The target is an esterase/lipase from Alphaproteobacteria.

Target sequence: MDTLQAADTGIWTRAFSNRRNDLITDEVIAKLPQESQAGLRQFSVERLMAYGVHHADAVELRARVAFGERWQTVATNLAEECLAPPPGEIAPPSAVTRANRLYRASALIRMSQMMMLTNTDERYDIYRRAAQLYAEAAAITDDRFRREIDTRAGPVALWRYPAKTDKALARVIVIGGVEGWAMDFSEMGTTLSALGMEAILIDQPGQGETRMVLGTYLRRNWLDAYRDVIDVFEHEESLPLATVGLSMGGSFAIHLAANEPRILACCDNGGTSLPIGAKTMPVPYQRITAHCGDVGEAEVDAIWQTVKPVDPENPVRCPLLIVHGELDPLISKMDATHLFNSAASTDKTMAIYSDGDHCLYNHSDDKHALIGDWLTSRLTRA

Starting minibinder sequence: MTEEQMAEYDPEFLRLFTELMDLIYLYLYDGDEEAGKEIEEMLEETENPLMRKNLRKTYEFHKEHA

Co-folded model of the target and the binder:
């Protein structure tokens, strides 16, 4: 039964509590609960947007948290606000509007678990809800498709973005890091797709839906997951293959490129030369421990020691692009330089953004253009 | 979160950490002995005990794995 909404005429108001972010000083942050301090210090507006949070939502999340509300609560409430019909809504909303609301809600729900460091049922339930919202939006936009592939390392989830062109130029595997995964980096997917590449945004063992929905954890055989995924897609359509890694995903991408001859080009954005070095830092170590599930510390260390983007006996040799932000608070310039110097590639470039942050969240559009054009150049030269 | 974990979100710690990492790579991989002296000076001059502990752990770990 459907009756027309008479309330969409006349004078009505939508109320927002958007507060100025320029008033969020170190002094303000220091007075807040620990979760809120961690969230505000770790997630700039730019970083939130890079993870798929809309600008207005990012500003509002940070503002409400700065005024004393808890990070998880605000992120969750904002997601519910995105899903609720606003005052004066023109009913029925378009498919574009519905998909946009679902993607926004998914991003905010993913942010609500971001300060959780361990594997809990609550965290998994949050991530499943975010995945359901994202899948509902994707069914409307029809531009990205979830795949689940059985591998020797366990079932793996990924989001496939078909090339927008009739004939794909290449396939690109996109690898997330310790905290950001396939659903977070949709703009990389849409950028590569628009450039005529099939983008495979993978949640490797221990990441995203692969960990939190499928229960597949990082193990010593993680490389076999990539080989099996590549086998599936190559059997369906043989294409030139490259990889792009973000943050810790850059370290995985370089290791993959050095150990999988089918990888013809590799881009690292924000990777470390020594992934197990995270052991020296309590928060990063707890996060990489969660990738491995409930195994002991010795096994966590053993698993992460297998990730070797720098390996004198087996260096990367394909064309390599390293993109580095000089203001990166996590990955030093010399760490990125060590990745560059250790590569045996004859075609290697290190692009430095003098004001760039971690993974260039503050230059997302420019970095997507750089990476996309670089890949196009190297994958069409063969 | 523990106090040790919260120290890692301090902007001063993050600045010291990246400076430490630069010095570590200069010392351990490029053979710059002056960088090694600068590391020890940094650790001695870091007043916050939790930050100093974390920076020291990072340095000792890399010495073992270099």

Every structure and binding outcome described here was computed rather than measured.

The first design changed the starting binder, which served as the initial reference, by H65N. Think of this mutation as neutral for predicted binding. H65, on the binder's fourth helix, only grazed target Q305, and the smaller asparagine made no lasting contact. There was apparently little to lose, and the reference stayed as it was.

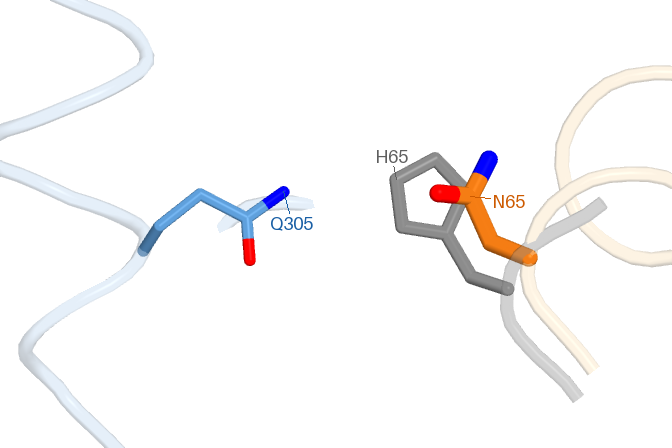
H65N near target Q305, with the old side chain in gray, the new one in orange and the target in blue. Only one of the repeated predictions is pictured each time, with dashes for its possible hydrogen bonds; the text counts only contacts that most of the models share.

The T2G variant was predicted to bind about as well as the reference. T2, in the binder's N-terminal loop, had no persistent contact with the target, and glycine merely brushed target Q34. Removing a side chain that did no evident work at the interface seemed to cost nothing, but the mutation was not kept.

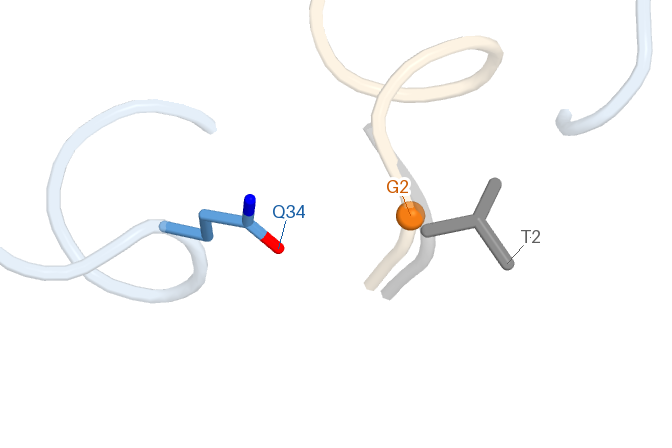
T2G with target Q34.

Given Y9F and L14Q together, the binder was expected to bind better. On the first helix, F9 lay against target A38, Q42 and V283, as the tyrosine had. On the second, Q14 took over the leucine's contact with target P329. Losing the hydroxyl may have suited a partly nonpolar site, while glutamine can pack with its methylenes and leave its amide in water. The unchanged partners did not explain the gain, however, and neither mutation was tested alone. This design became the reference.

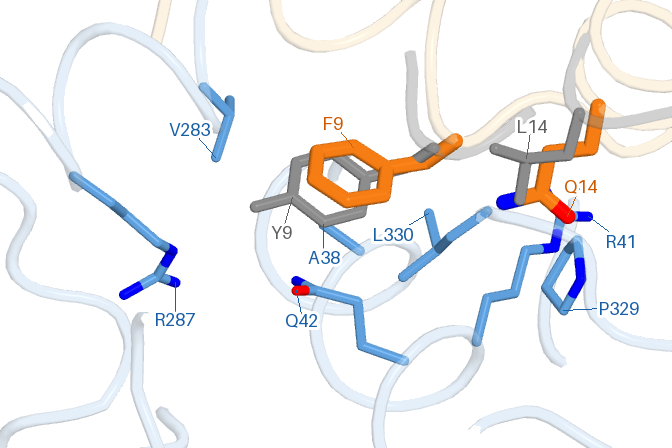
Y9F and L14Q with target A38, R41, Q42, V283, R287, P329 and L330.

The computed outcome of E4R with F17Y was a less stable complex. On the first helix, E4 had rested on target P282, whereas arginine lay against target Q34, L117 and V283. Its neighbors shifted too: binder Q5 traded its packing on V283 and its hydrogen bond to target Q286 for contact with Q34, and binder M6 lost Q34. On the second helix, Y17 kept the phenylalanine's contact with target M281. The long cationic side chain may have unsettled the start of the binder, or the added hydroxyl may have been unwelcome beside methionine. Both mutations were dropped.

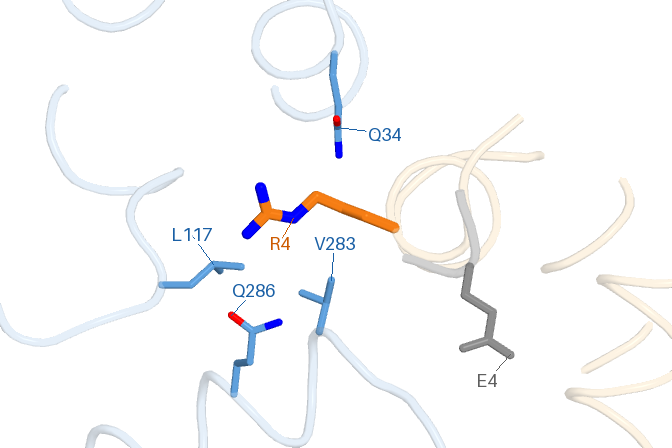
E4R with target Q34, L117, V283 and Q286, with the old binder laid onto the new pose.

E4Q had no expected effect on affinity. Glutamine, similar in size to glutamate but uncharged, made only glancing contact with target P282. This suggested that neither the negative charge nor close packing on the proline mattered much at position 4, and the reference was retained.

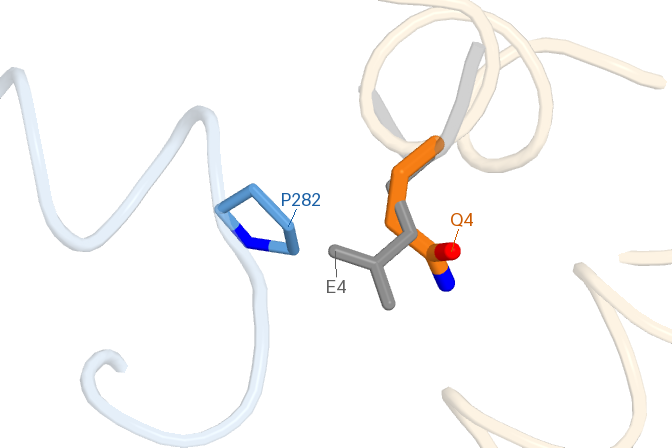
E4Q with target P282.

Think of the next pair, E8P and T58M, as a downgrade to predicted binding. E8, on the first helix, had packed against target M281 and V283 and hydrogen-bonded to the V283 backbone; proline kept only the M281 contact. On the fourth helix, methionine exchanged the hydrogen bond between T58 and target T280 for packing on T280 and M281. Binder F17 also picked up target L330. The added packing may not have repaid the lost polar bonds, and proline, lacking a backbone NH, can disrupt a helix. The blame could not be divided, and neither mutation was carried forward.

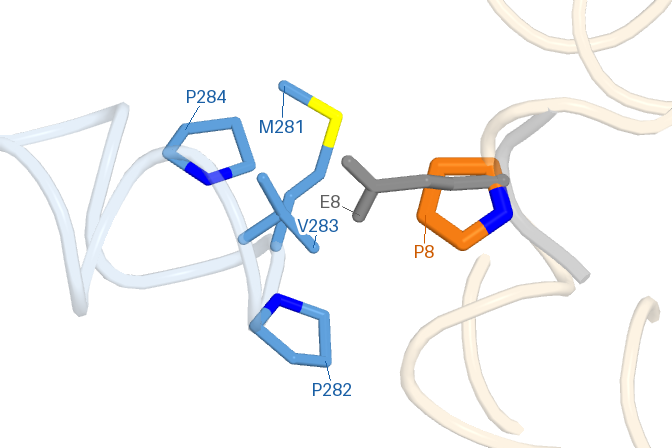
E8P with target M281, P282, V283 and P284.

The F61M variant was predicted to bind less avidly than the reference. From the fourth helix, F61 had spread across target I276, G277, K279 and T280, but methionine held only K279 and T280. Elsewhere, binder K57 reached T280 and H65 reached target L274, while binder L26 lost target M334. A flat ring can lie close against the backbone that a glycine leaves exposed, and a narrow, flexible side chain probably covered this surface less well. The phenylalanine stayed.

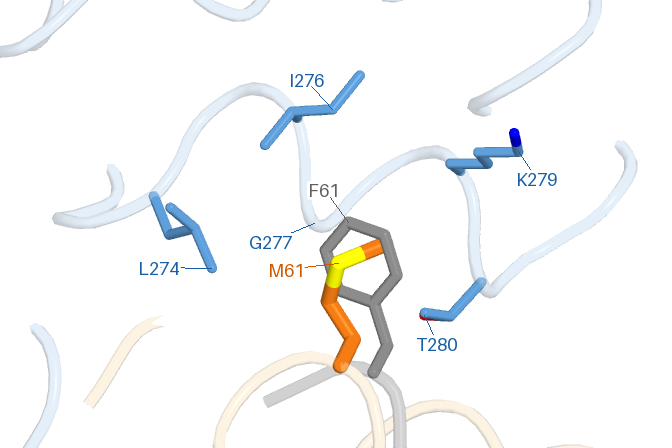
F61M with target L274, I276, G277, K279 and T280.

With H62R, the binder was expected to hold the target more tightly. H62, also on the fourth helix, had scarcely reached target L274. Arginine packed against that leucine and hydrogen-bonded to target S273. Length probably helped, providing an aliphatic stem for the leucine and a polar tip for the serine. Binder K57 gained target T280 and L26 lost target M334, but the same shifts had accompanied F61M, so they were unlikely to be the cause. This design became the reference.

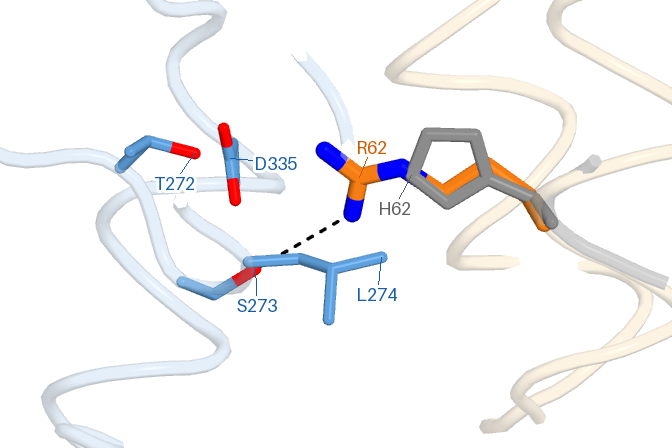
H62R with target T272, S273, L274 and D335.

H65N was then tried on this new background, and it left the modelled stability of the complex about the same. Here binder H65 packed on target L274, which asparagine only skimmed. With R62 also lying on that leucine, the histidine's contribution may have been dispensable. The mutation was set aside.

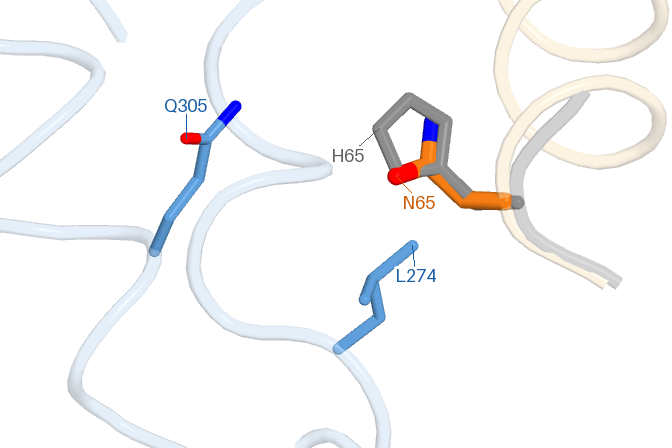
H65N with target L274 and Q305.

For E4S, no real effect on affinity was expected. The short serine was left just within reach of target P282, where binder E4 had packed. As with glutamine, loosening this contact carried no clear cost, which marked it as peripheral. The reference did not change.

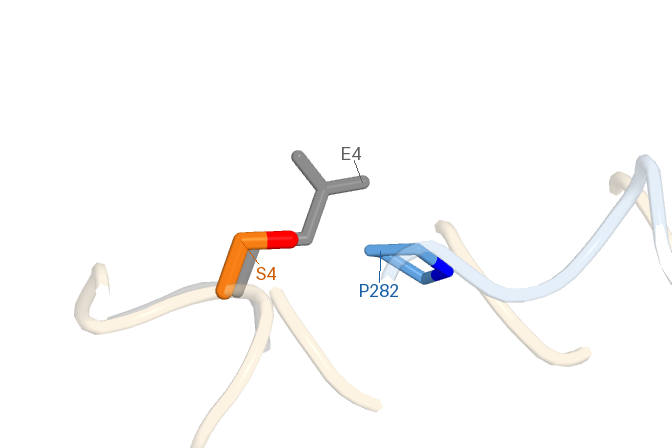
E4S with target P282.

Think of Q5Y combined with Y25M as neutral for predicted binding. On the first helix, tyrosine gave up the hydrogen bond from Q5 to target Q286, kept target V283 and added packing on A38 and L117. On the second, methionine lost the hydrogen bond from Y25 to target N341, kept target M334 and H338, and added D335. Binder L26 regained M334. New packing may have balanced the lost hydrogen bonds, or one mutation may have offset the other. Neither was adopted.

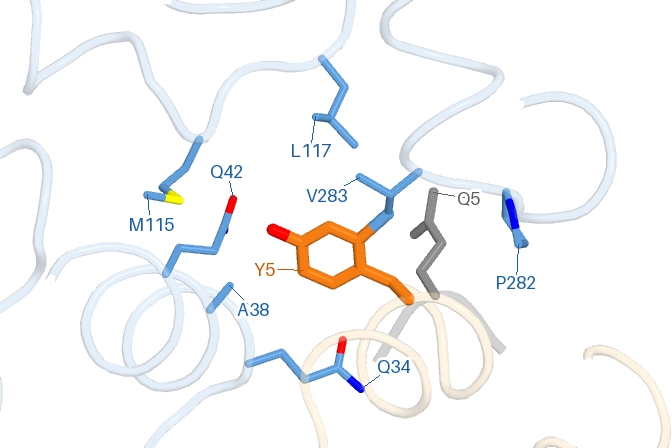
Q5Y with target Q34, A38, Q42, M115, L117, P282 and V283.

The A7V variant was predicted to bind more avidly than the reference. Neither alanine nor valine at this first-helix position made a stable contact with the target, so the contacts offered no explanation. An indirect effect on how the helix sat was possible, but only a guess. This design became the reference.

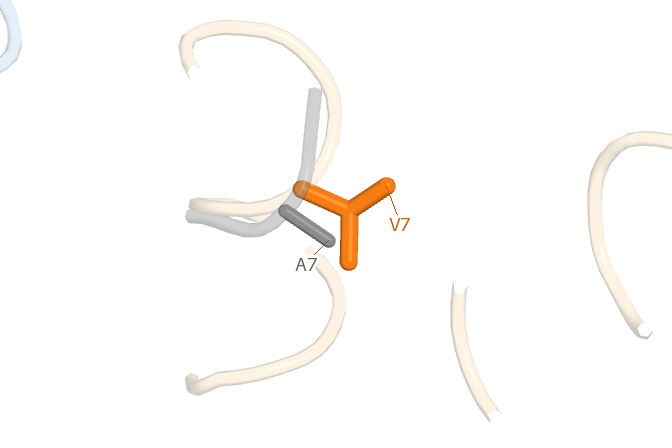
A7V, with no target residue close enough to be drawn.

Given Q5E and Y25I, the binder was expected to bind better. E5 preserved the glutamine's packing on target V283 and its hydrogen bond to Q286, and added target P282. I25 kept the tyrosine's contacts with target M334 and H338 but not its bond to N341. Binder T18 gained target S332 and L26 gained M334, while E8 lost target M281. A carboxylate is a strong hydrogen-bond acceptor, and the compact isoleucine may have let the second helix settle closer. Neither mutation could be credited alone, and both entered the new reference.

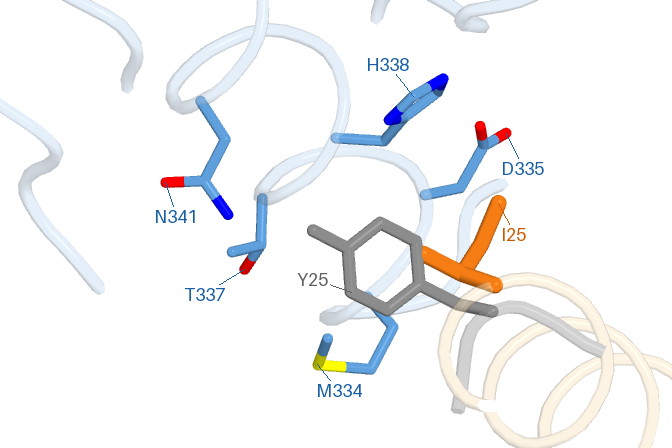
Y25I with target M334, D335, T337, H338 and N341.

The computed outcome of E5R was a destabilized complex. Like glutamate, arginine packed on target P282 and V283 and hydrogen-bonded to Q286. Nearby, binder M6 lost target A38, and E8 exchanged target P284 for M281 and a hydrogen bond to the V283 backbone. These contacts did not clearly account for the decline. Since glutamine and tyrosine had appeared workable here, arginine's positive charge or long reach may have been the difficulty. E5 was retained.

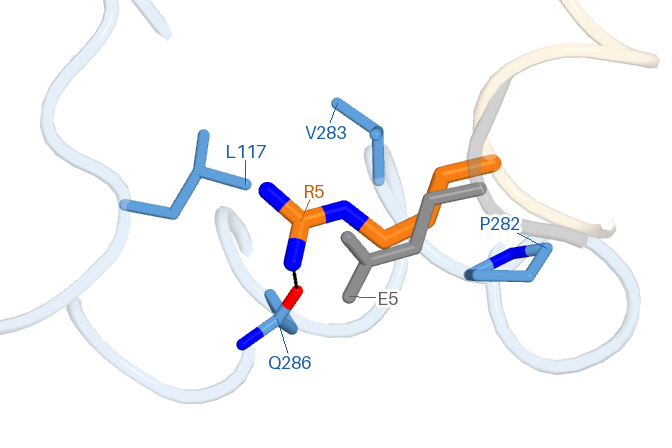
E5R with target L117, P282, V283 and Q286.

The best design overall carried Q5E, A7V, Y9F, L14Q, Y25I and H62R. It was predicted to bind far better than the starting binder, and its interface was modelled with confidence.

Final sequence: MTEEEMVEFDPEFQRLFTELMDLIILYLYDGDEEAGKEIEEMLEETENPLMRKNLRKTYEFRKEHA

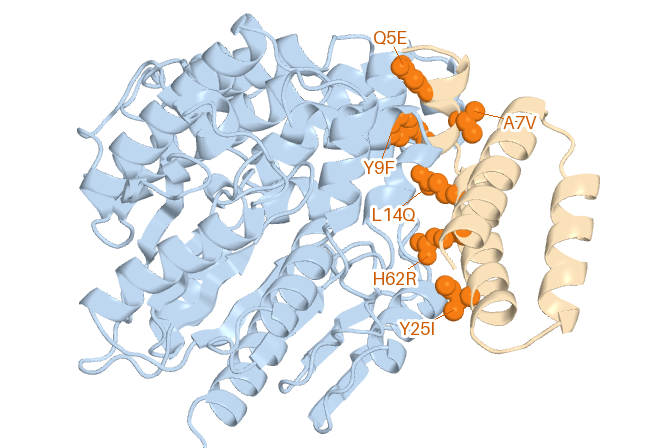
The whole final complex, with the target in pale blue, the binder in pale orange and the side chains that differ from the start as orange spheres.

The predictions favored a binder that combined nonpolar packing with well-placed polar groups along its first, second and fourth helices. The clearest preferences lay on the fourth: an aromatic ring at position 61 over target L274, I276, G277, K279 and T280, and a long basic residue at 62. In the final model, R62 packed on L274, hydrogen-bonded to target T272 and S273, and formed a salt bridge with D335. Binder T58 added a hydrogen bond to T280.

On the first helix, the favored design placed glutamate at 5 toward target Q286, glutamate at 8 against V283 and P284, and phenylalanine at 9 among A38, R41, Q42 and V283. Valine at 7 was preferred for reasons that remained unclear. On the second helix, binder F13 and F17 covered target M281, Q14 and T18 met P329, and the hydrophobic I25, L26 and Y29 lay along M334 and H338. Binder D22 hydrogen-bonded to target S332 and the M334 backbone, although it was never varied. Binder positions 2, 4 and 65 tolerated the small or uncharged replacements tried.

The predictions argued against methionine in place of the ring at 61 and against arginine at 5. They also disfavored E4R with F17Y and E8P with T58M, though only as pairs.